# Designing an antibody Fv against signal recognition particle 19 kDa protein

The target, signal recognition particle 19 kDa protein from Desulfurococcales: MSRDYKGRKIVIYPQYIDSTIPRSRGRRIPRNLAVSKPKIEEIIKAANELGLNPQYEESAYPKYWWMKGRVIVDKVGSKLNTLKIIAKKIKDLRK

The starting heavy chain (HC) and light chain (LC), each numbered sequentially: VH: QVQLVQSGAEVKKPGASVKVSCKASGYTSKYYYINWMRQAPGQGLEWMGWIFLSDGDTTYADKFQGRVTFTLDTSISTAYMELSRLRSDDTAVYYCARPKYTSRRYFAYWGQGTLVTVSS VL: DVVMTQSPLSLPVTLGQPASISCRSSQSLDYAGVSRFLHWYLQKPGQSPQLLIYLASKRASGVPDRFSGSGSGTDFTLKISRVEAEDVGVYYCMQSLNGLSTFGQGTKLEIK

Predicted complex (target, then binder):
């Protein structure tokens, strides 16, 4: 088995790590670990800094402005862990 | 299929500037990086930096800081590399390249190269 | 700056025989325990470089399985199990640890 990659990929929507959105509306990490209104380019930059090989996918319905695209990244440990380290990196890049 | 097509060869005198274009086709996203490399005749590859199409964010290798500028025209999917105060040792083939996806770490697609000759 | 050192710089090989190219970095290219920011390119005569191996060991699309990459930390290897005529060219390793890339000097592979 290849030893260069062990995890699967995960899909990240901006709302998963958005501190302005309650969990009932799609946030998947604790609010204190999330970031306010993360942009797709911030997720891409964070994933690139972390070496997670980001892949952007457009929304299936691009003319519906609220249906934003998504970023697919390599998984680091759990899905939750990957979301947390992405959010932390975005916070660091904003400083 | 992604293609990167560069502008044609140029001959410049020392002290001049050169601007090389790199036009991408087969892709509509703004979320990718263009990297620039050069290769002097008979020499190895040298990385010059990158630009992110989404917001124009740039990084330059220290060697070129202050002499090189990357710019974009996103309306025609074209990146530009401008090198100023040219010297004879800037004679090289200049390449643009990009990753397959949005990763900036490794370059799957390369332009055909642009020979820039700097001679008196 | 991360310095990349390749060996050998010239590699004459008999057709059908294996070949091995070494790349050493001045710093570990392992990141976060998951990524190894070392990549291999081939530049065939008169052509632009092409990606062979990324992240130390992953083959790029369309690259034959006779090419393999391995290594971690500061020591990396590209292997060709059976050299073919179309493998002639210059092989470069490249690090991208901090988003700032550095190439090795190149290894010229020739059929002897």
């Amino acid at each position: 088995m290849s030893r260069d990659y062990k995890g699967r990929k995960i899909v990240i929507y901006p709302q998963y790590i958005d501190s302005t959105i309650p969990r009932s509306r799609g946030r998947r990490i604790p609010r204190n670990l999330a970031v306010s209104k993360p942009k797709i380019e911030e997720i891409i930059k964070a994933a690139n800094e972390l070496g997670l090989n980001p892949q952007y996918e457009e929304s299936a319905y691009p003319k519906y402005w609220w249906m934003k695209g998504r970023v697919i990244v390599d998984k680091v440990g759990s899905k939750l862990n990957t979301l947390k380290i992405i959010a932390k990196k975005i916070k660091d890049l904003r400083k | 299929q992604v293609q990167l097509v560069q502008s044609g060869a140029e001959v410049k005198k020392p002290g001049a500037s050169v601007k090389v274009s790199c036009k991408a086709s087969g892709y509509t996203s703004k979320y990718y990086y263009i990297n620039w490399m050069r290769q002097a005749p008979g020499q190895g590859l040298e990385w010059m930096g990158w630009i992110f199409l989404s917001d124009g964010d740039t990084t330059y290798a220290d060697k070129f800081q202050g002499r090189v500028t990357f710019t974009l025209d996103t309306s025609i999917s074209t990146a530009y590399m401008e090198l100023s105060r040219l010297r004879s040792d800037d004679t090289a083939v200049y390449y643009c390249a990009r990753p397959k996806y949005t990763s900036r770490r490794y370059f799957a697609y390369w332009g055909q190269g642009t020979l820039v000759t700097v001679s008196s | 700056d991360v310095v990349m050192t390749q060996s050998p710089l010239s590699l004459p090989v008999t057709l059908g025989q294996p070949a091995s190219i070494s790349c050493r970095s001045s710093q570990s290219l392992d990141y976060a325990g998951v990524s190894r920011f070392l990549h291999w390119y081939l530049q065939k005569p008169g052509q632009s470089p092409q990606l062979l191996i990324y992240l130390a060991s992953k083959r790029a699309s369309g690259v034959p399985d006779r090419f393999s990459g391995s290594g971690s930390g500061t020591d990396f290897t590209l292997k060709i199990s059976r050299v073919e005529a179309e493998d002639v060219g210059v092989y470069y390793c490249m690090q991208s640890l901090n988003g700032l890339s550095t190439f090795g000097q190149g290894t010229k592979l020739e059929i002897k």

All structures and effects on binding described here come from computation, and none is measured in an experiment.

## Round 1

What happens when HC Tyr101 to Leu and HC Tyr106 to Asn are made together in CDR-H3?

Prediction: The design ranks better than the start and becomes the current lead. HC Leu101 rests against target Gln55 as the tyrosine did, so that contact needs no ring. Neither residue at HC 106 keeps a steady target contact. Elsewhere, HC Ser54 gains a hydrogen bond to target Glu41, which may contribute, though neither swap can be credited alone.

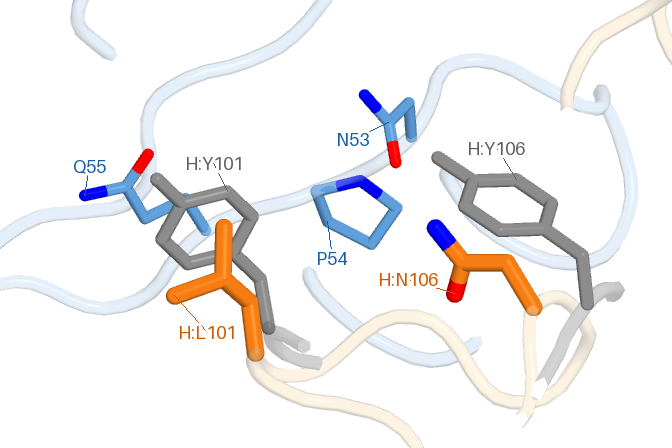
HC Tyr101 to Leu and HC Tyr106 to Asn, with old side chains gray, new ones orange, and target Asn53, Pro54 and Gln55 blue. Throughout, dashed lines are the polar contacts of just the one model drawn; the text follows the consensus of the predictions, so the two can differ.

## Round 2

How does LC Arg36 to Leu, in CDR-L1, compare with the current lead?

Prediction: It ranks far worse and is dropped. The arginine lies against target Gly51, in a loop, whereas the leucine variant cannot be reliably placed on the target. A shorter, branched hydrocarbon seems a poor substitute for arginine's long chain and polar tip.

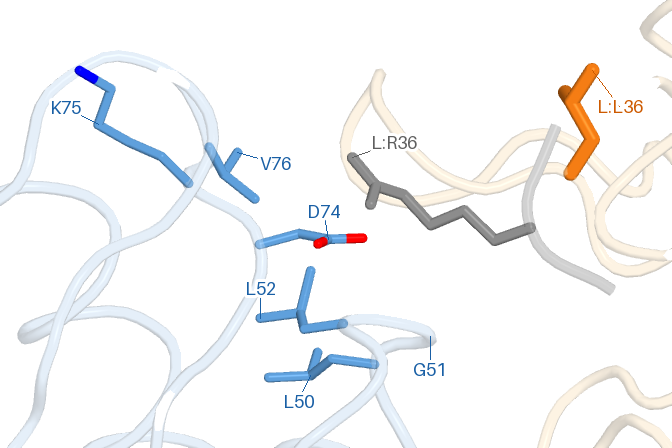
LC Arg36 to Leu, with target Gly51, Leu52 and Asp74.

## Round 3

What follows from pairing HC Arg105 to Lys, in CDR-H3, with LC Arg36 to Ala?

Prediction: The pair ranks far worse, so the lead stands. HC Arg105 hydrogen-bonds to the backbone of target Asn48, while lysine only brushes target Asn48, Gly51 and Asn53. LC Ala36 loses the contact with target Gly51, probably for lack of reach. Either loss could matter.

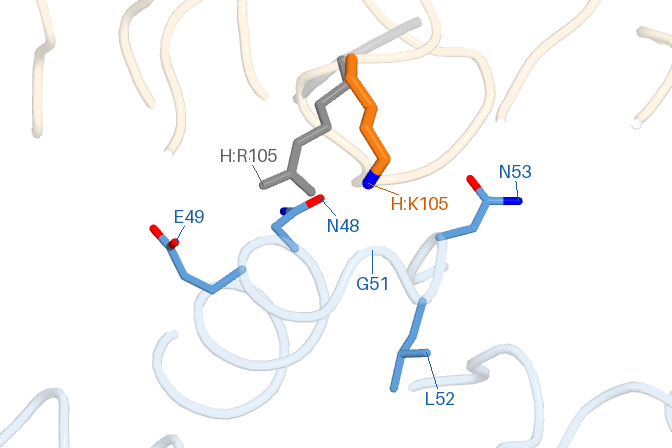
HC Arg105 to Lys, with target Asn48, Gly51 and Asn53.

## Round 4

Where does HC Ser54 to Gln, in CDR-H2, leave the design?

Prediction: It ranks about the same, and serine stays. Glutamine still touches target Glu41 but lacks serine's hydrogen bond to it. That bond appears to be worth little on its own.

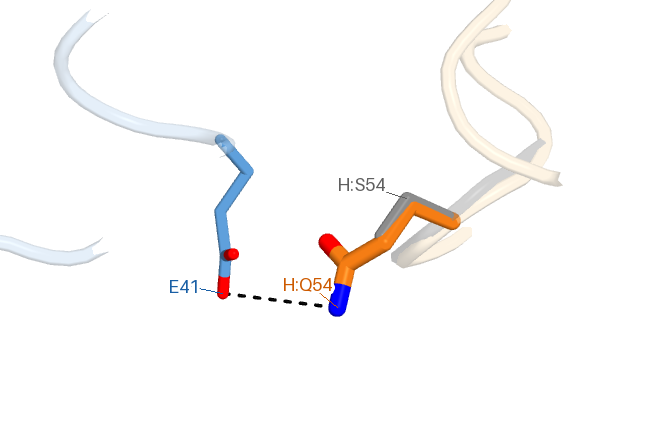
HC Ser54 to Gln, beside target Glu41.

## Round 5

What is the effect of HC Phe52 to Lys, in CDR-H2, together with HC Leu101 to Tyr?

Prediction: This variant ranks far worse and is set aside. In the lead, HC Phe52 covers target Glu41, Ile44 and Lys45 along a helix, and HC Leu101 meets target Gln55. The variant has no dependable binding arrangement. Lysine is the likelier cause, since it would bring positive charge near target Ile44 and Lys45, whereas HC Tyr101 is accommodated in the starting design. This round does not separate the two, however.

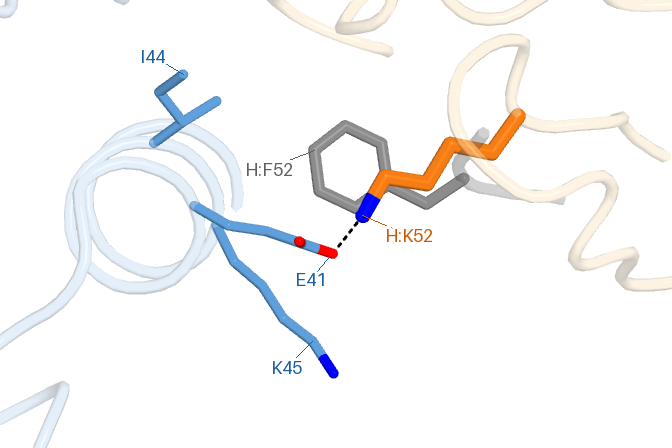
HC Phe52 to Lys, with target Glu41, Ile44 and Lys45.

## Round 6

How does the design respond to HC Arg104 to Asp, in CDR-H3, plus LC Phe37 to Met, in CDR-L1?

Prediction: It ranks worse, and neither swap is kept. HC Asp104 retains the backbone hydrogen bond and packing with target Asn48, but loses the salt bridge to target Glu49 and may repel that acid. LC Met37 reaches target Gly51 but not Leu50, where phenylalanine touches both. The cost could lie in charge, packing or both.

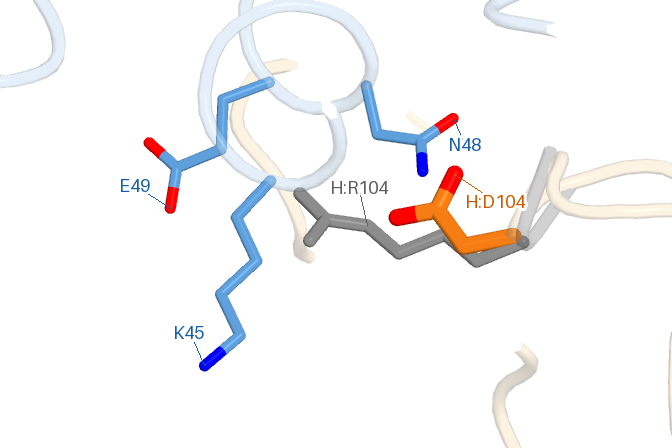
HC Arg104 to Asp, with target Lys45, Asn48 and Glu49.

## Round 7

What comes of combining HC Arg104 to Asn with the CDR-L1 swap LC Tyr31 to Asn?

Prediction: The result ranks roughly level with the current lead, which stays. HC Asn104 keeps only the backbone hydrogen bond to target Asn48. LC Asn31 trades packing against target Leu50 for a hydrogen bond to the backbone of target Gly51. Meanwhile, HC Tyr33 settles against target Asn48, and LC Ser35 hydrogen-bonds to target Asn53. Either these gains offset the losses, or the salt bridge to target Glu49 is of modest value.

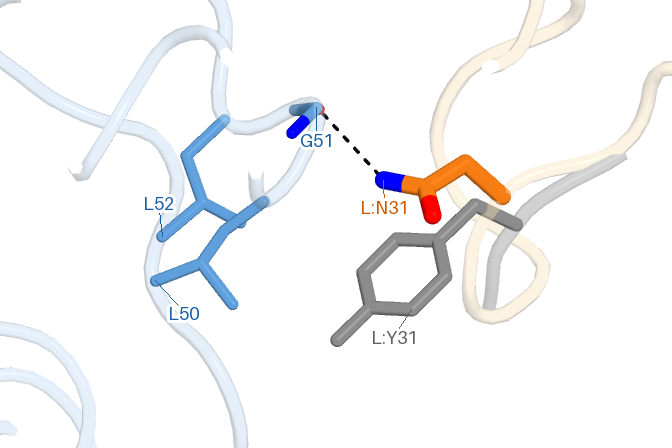
LC Tyr31 to Asn, with the old binder overlaid on the new pose, near target Leu50, Gly51 and Leu52.

## Round 8

How does LC Phe37 to Leu fare?

Prediction: Leucine ranks worse, so phenylalanine remains. The ring spans target Leu50 and Gly51, whereas leucine only grazes Gly51. Hydrophobicity alone seems insufficient: glycine leaves its backbone exposed, and a flat ring is well shaped to lie against it.

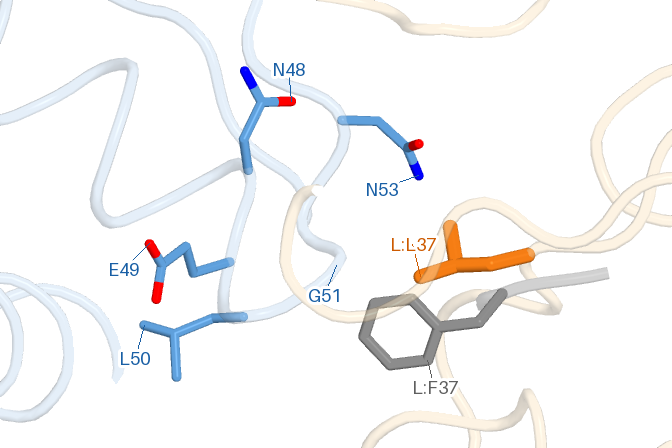
LC Phe37 to Leu, with target Leu50, Gly51 and their neighbours.

## Round 9

What does LC Arg36 to Lys do to the ranking?

Prediction: The design ranks far worse, and arginine is retained. Lysine loses the contact with target Gly51 and finds no steady partner. A new hydrogen bond from HC Arg105 to the backbone of target Glu49 does not compensate. Since the charge is preserved, arginine's reach or flat guanidinium group is probably what counts.

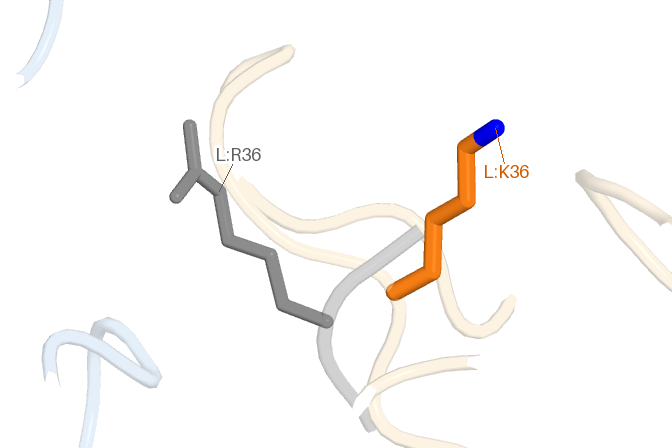
LC Arg36 to Lys, with the old binder overlaid on the new pose and no target residue near enough to draw.

## Round 10

What happens with HC Asp55 to Ile, in CDR-H2, and LC Tyr54 to Met, in the framework?

Prediction: Together they rank far worse and are discarded. HC Asp55 forms a salt bridge with target Lys45, while LC Tyr54 has no lasting target contact. After the swaps, the binder's placement is uncertain. Losing the acid is a plausible cause, but the framework change could also disturb support for the loops.

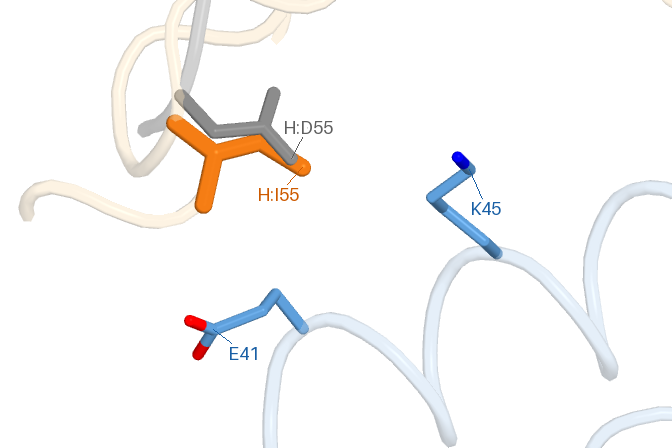
HC Asp55 to Ile, with target Glu41 and Lys45.

## Round 11

How do HC Thr102 to Ser, in CDR-H3, and LC Asn98 to Gly, in CDR-L3, fare together?

Prediction: The combination ranks better and becomes the current lead. Like threonine, HC Ser102 contacts target Ile44 and hydrogen-bonds to the backbone of target Tyr56. Relative to the previous lead, it adds packing against target Pro54 and Gln55, and its backbone hydrogen-bonds to target Asn48 and the Pro54 backbone. HC Ser103 also gains a hydrogen bond to target Asn53. LC 98 only skims target Glu49 before and after. Removing threonine's methyl group may let CDR-H3 sit closer, although the glycine could contribute too.

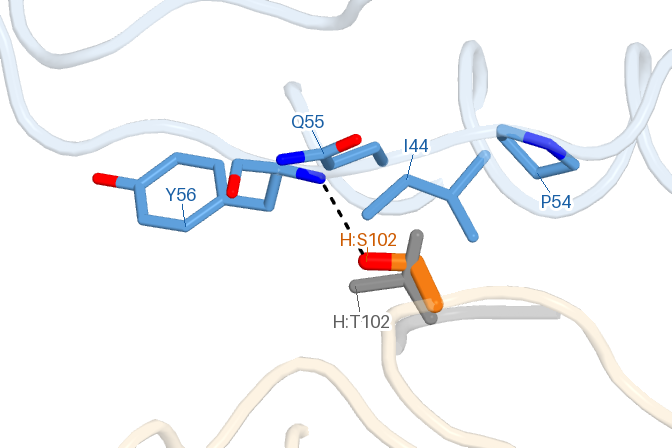
HC Thr102 to Ser, with target Ile44, Pro54, Gln55 and Tyr56.

## Round 12

What is the outcome of HC Tyr33 to Phe, in CDR-H1?

Prediction: It ranks worse, and tyrosine stays. Tyrosine lightly touches target Ile44, Lys45 and Asn48, and phenylalanine loses the touch on Lys45. The hydroxyl may suit these partly polar surroundings, but such faint contacts do not fully explain the result.

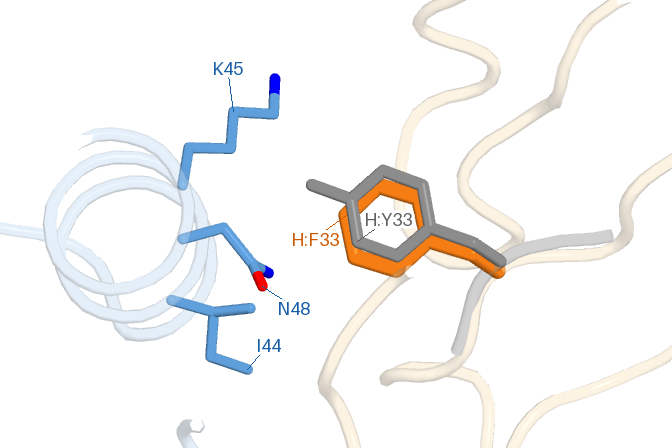
HC Tyr33 to Phe, with target Ile44, Lys45 and Asn48.

## Round 13

Where does HC Phe52 to Tyr place the design?

Prediction: Tyrosine ranks far worse and is not adopted. Phenylalanine's fit against target Glu41, Ile44 and Lys45 gives way to a complex that cannot be modelled with confidence. The only addition is a hydroxyl, suggesting that this spot lacks room for it or penalizes burying a polar group.

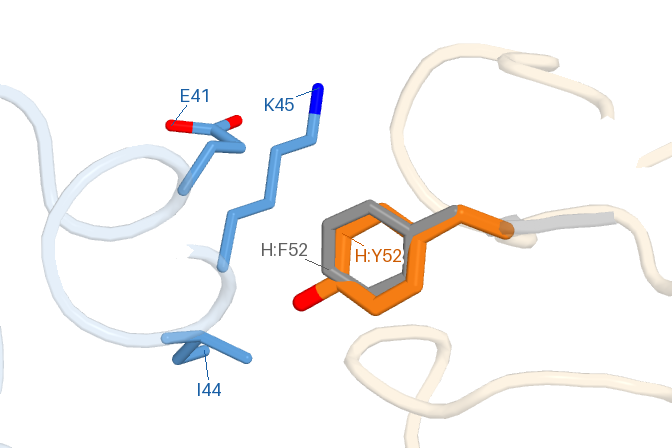
HC Phe52 to Tyr, with the variant overlaid on the earlier pose, beside target Glu41, Ile44 and Lys45.

## Round 14

What results from HC Lys30 to Asp, in CDR-H1, alongside LC Tyr31 to Phe?

Prediction: The variant ranks far worse, leaving the lead unchanged. HC Lys30 makes glancing contact with target Glu41, which aspartate loses and might repel. LC Tyr31 now lies against target Leu50 and Ile85, but phenylalanine keeps only Leu50. The binder also shifts on the target, and neither swap can be singled out.

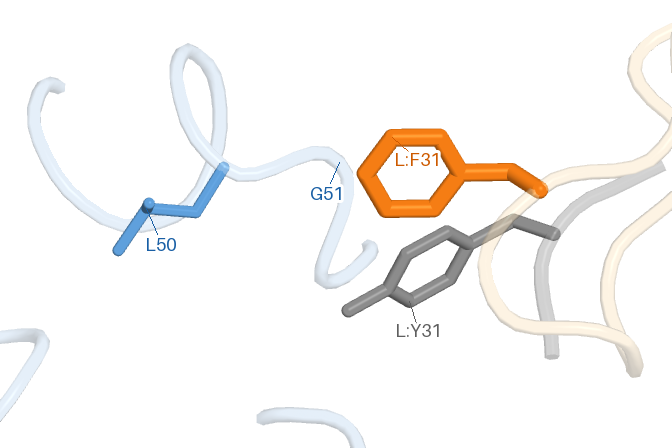
LC Tyr31 to Phe, with the old binder overlaid on the new pose, near target Leu50 and Gly51.

## Round 15

How does HC Arg105 to Asn compare with the current lead?

Prediction: Asparagine ranks better and is carried forward. By this stage HC Arg105 has no steady target contact, and asparagine makes none either, so the contacts do not explain the gain. An effect on the shape of CDR-H3 is possible.

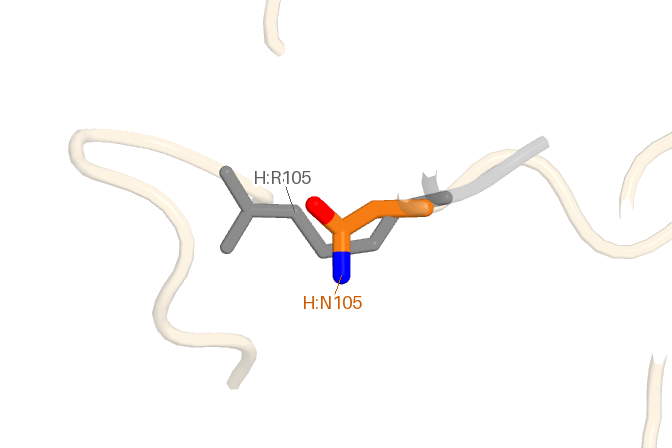
HC Arg105 to Asn, with no target residue near enough to draw.

## Round 16

What changes with HC Ser54 to Lys?

Prediction: The design ranks about the same, so serine is kept. Lysine leans on target Glu41 without serine's hydrogen bond, and HC Asp57 loses its packing against target Lys45. As with glutamine, the position appears tolerant, and placing an opposite charge near target Glu41 brings no evident benefit.

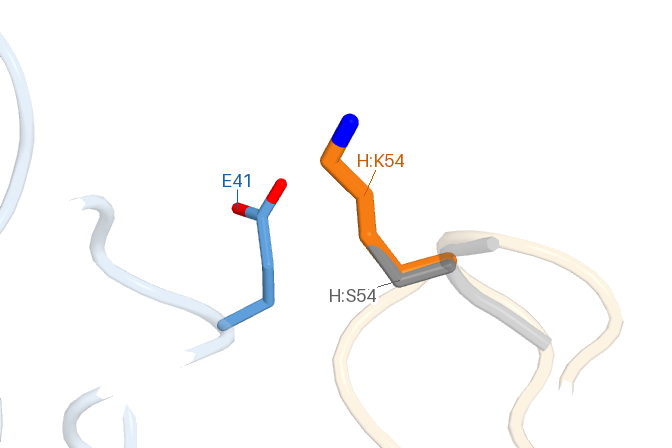
HC Ser54 to Lys, beside target Glu41.

## Round 17

What follows from HC Tyr33 to Gln together with HC Asp55 to Leu?

Prediction: The pair ranks far worse, and the lead holds. The swaps remove the ring that brushes target Ile44, Lys45 and Asn48, and the acid that pairs with Lys45. No reliable bound arrangement emerges. Both variants with a hydrophobic residue at HC 55 fare badly, which suggests that the salt bridge matters, but each carries a second swap.

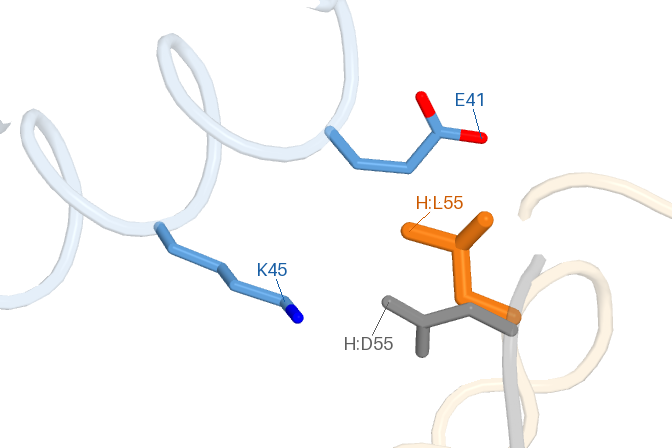
HC Asp55 to Leu, with the variant overlaid on the earlier pose, near target Glu41 and Lys45.

## The final design

The best design comes from round 15 and carries HC Tyr101 to Leu, HC Thr102 to Ser, HC Arg105 to Asn, HC Tyr106 to Asn and LC Asn98 to Gly. It ranks far better than the start, and its interface is predicted with confidence.

Final sequences: VH: QVQLVQSGAEVKKPGASVKVSCKASGYTSKYYYINWMRQAPGQGLEWMGWIFLSDGDTTYADKFQGRVTFTLDTSISTAYMELSRLRSDDTAVYYCARPKLSSRNNFAYWGQGTLVTVSS VL: DVVMTQSPLSLPVTLGQPASISCRSSQSLDYAGVSRFLHWYLQKPGQSPQLLIYLASKRASGVPDRFSGSGSGTDFTLKISRVEAEDVGVYYCMQSLGGLSTFGQGTKLEIK

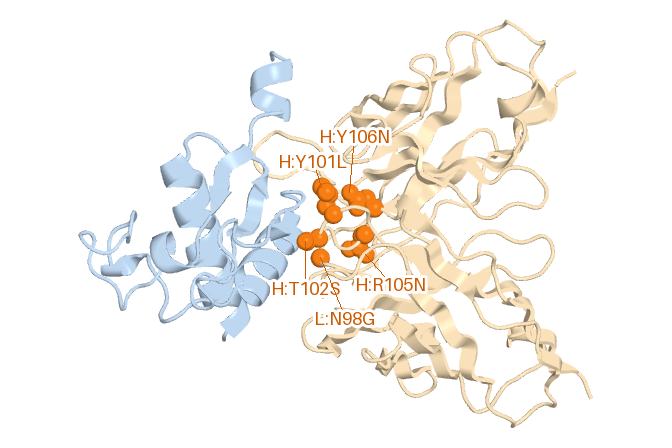
The whole final complex, with the target pale blue, the binder pale orange and side chains that differ from the start as orange spheres.

## What this target wants

Against the target helix bearing Glu41, Ile44 and Lys45, the predictions favor aromatic rings flanked by acids. Phenylalanine is preferred at HC 52 and tyrosine at HC 33, while HC Asp55 and Asp57 pair with target Lys45. HC Tyr31 also covers this helix, though neither it nor HC Asp57 is varied. HC 54 accepts serine, glutamine or lysine.

Along target Asn48 and Asn53 through Tyr56, the predictions favor a CDR-H3 that forms backbone hydrogen bonds, with small serines at HC 102 and 103, alongside HC Leu101 and Asn105. HC Arg104 pairs with target Glu49, although a variant with asparagine there holds level.

Around target Leu50 and Gly51, they favor the broad, flat groups of LC Arg36 and Phe37, with LC Tyr31 beside them. In the final model, LC Leu55 also meets target Asn53 and LC Lys58 forms a salt bridge with target Asp74, both untested by swaps.

The clearest changes to avoid are tyrosine at HC 52, phenylalanine at HC 33, lysine or leucine at LC 36, and leucine at LC 37. Paired swaps also cast doubt on lysine at HC 52, hydrophobic residues at HC 55, and acids at HC 30 or 104. Even swaps that look conservative can sharply weaken predicted binding here.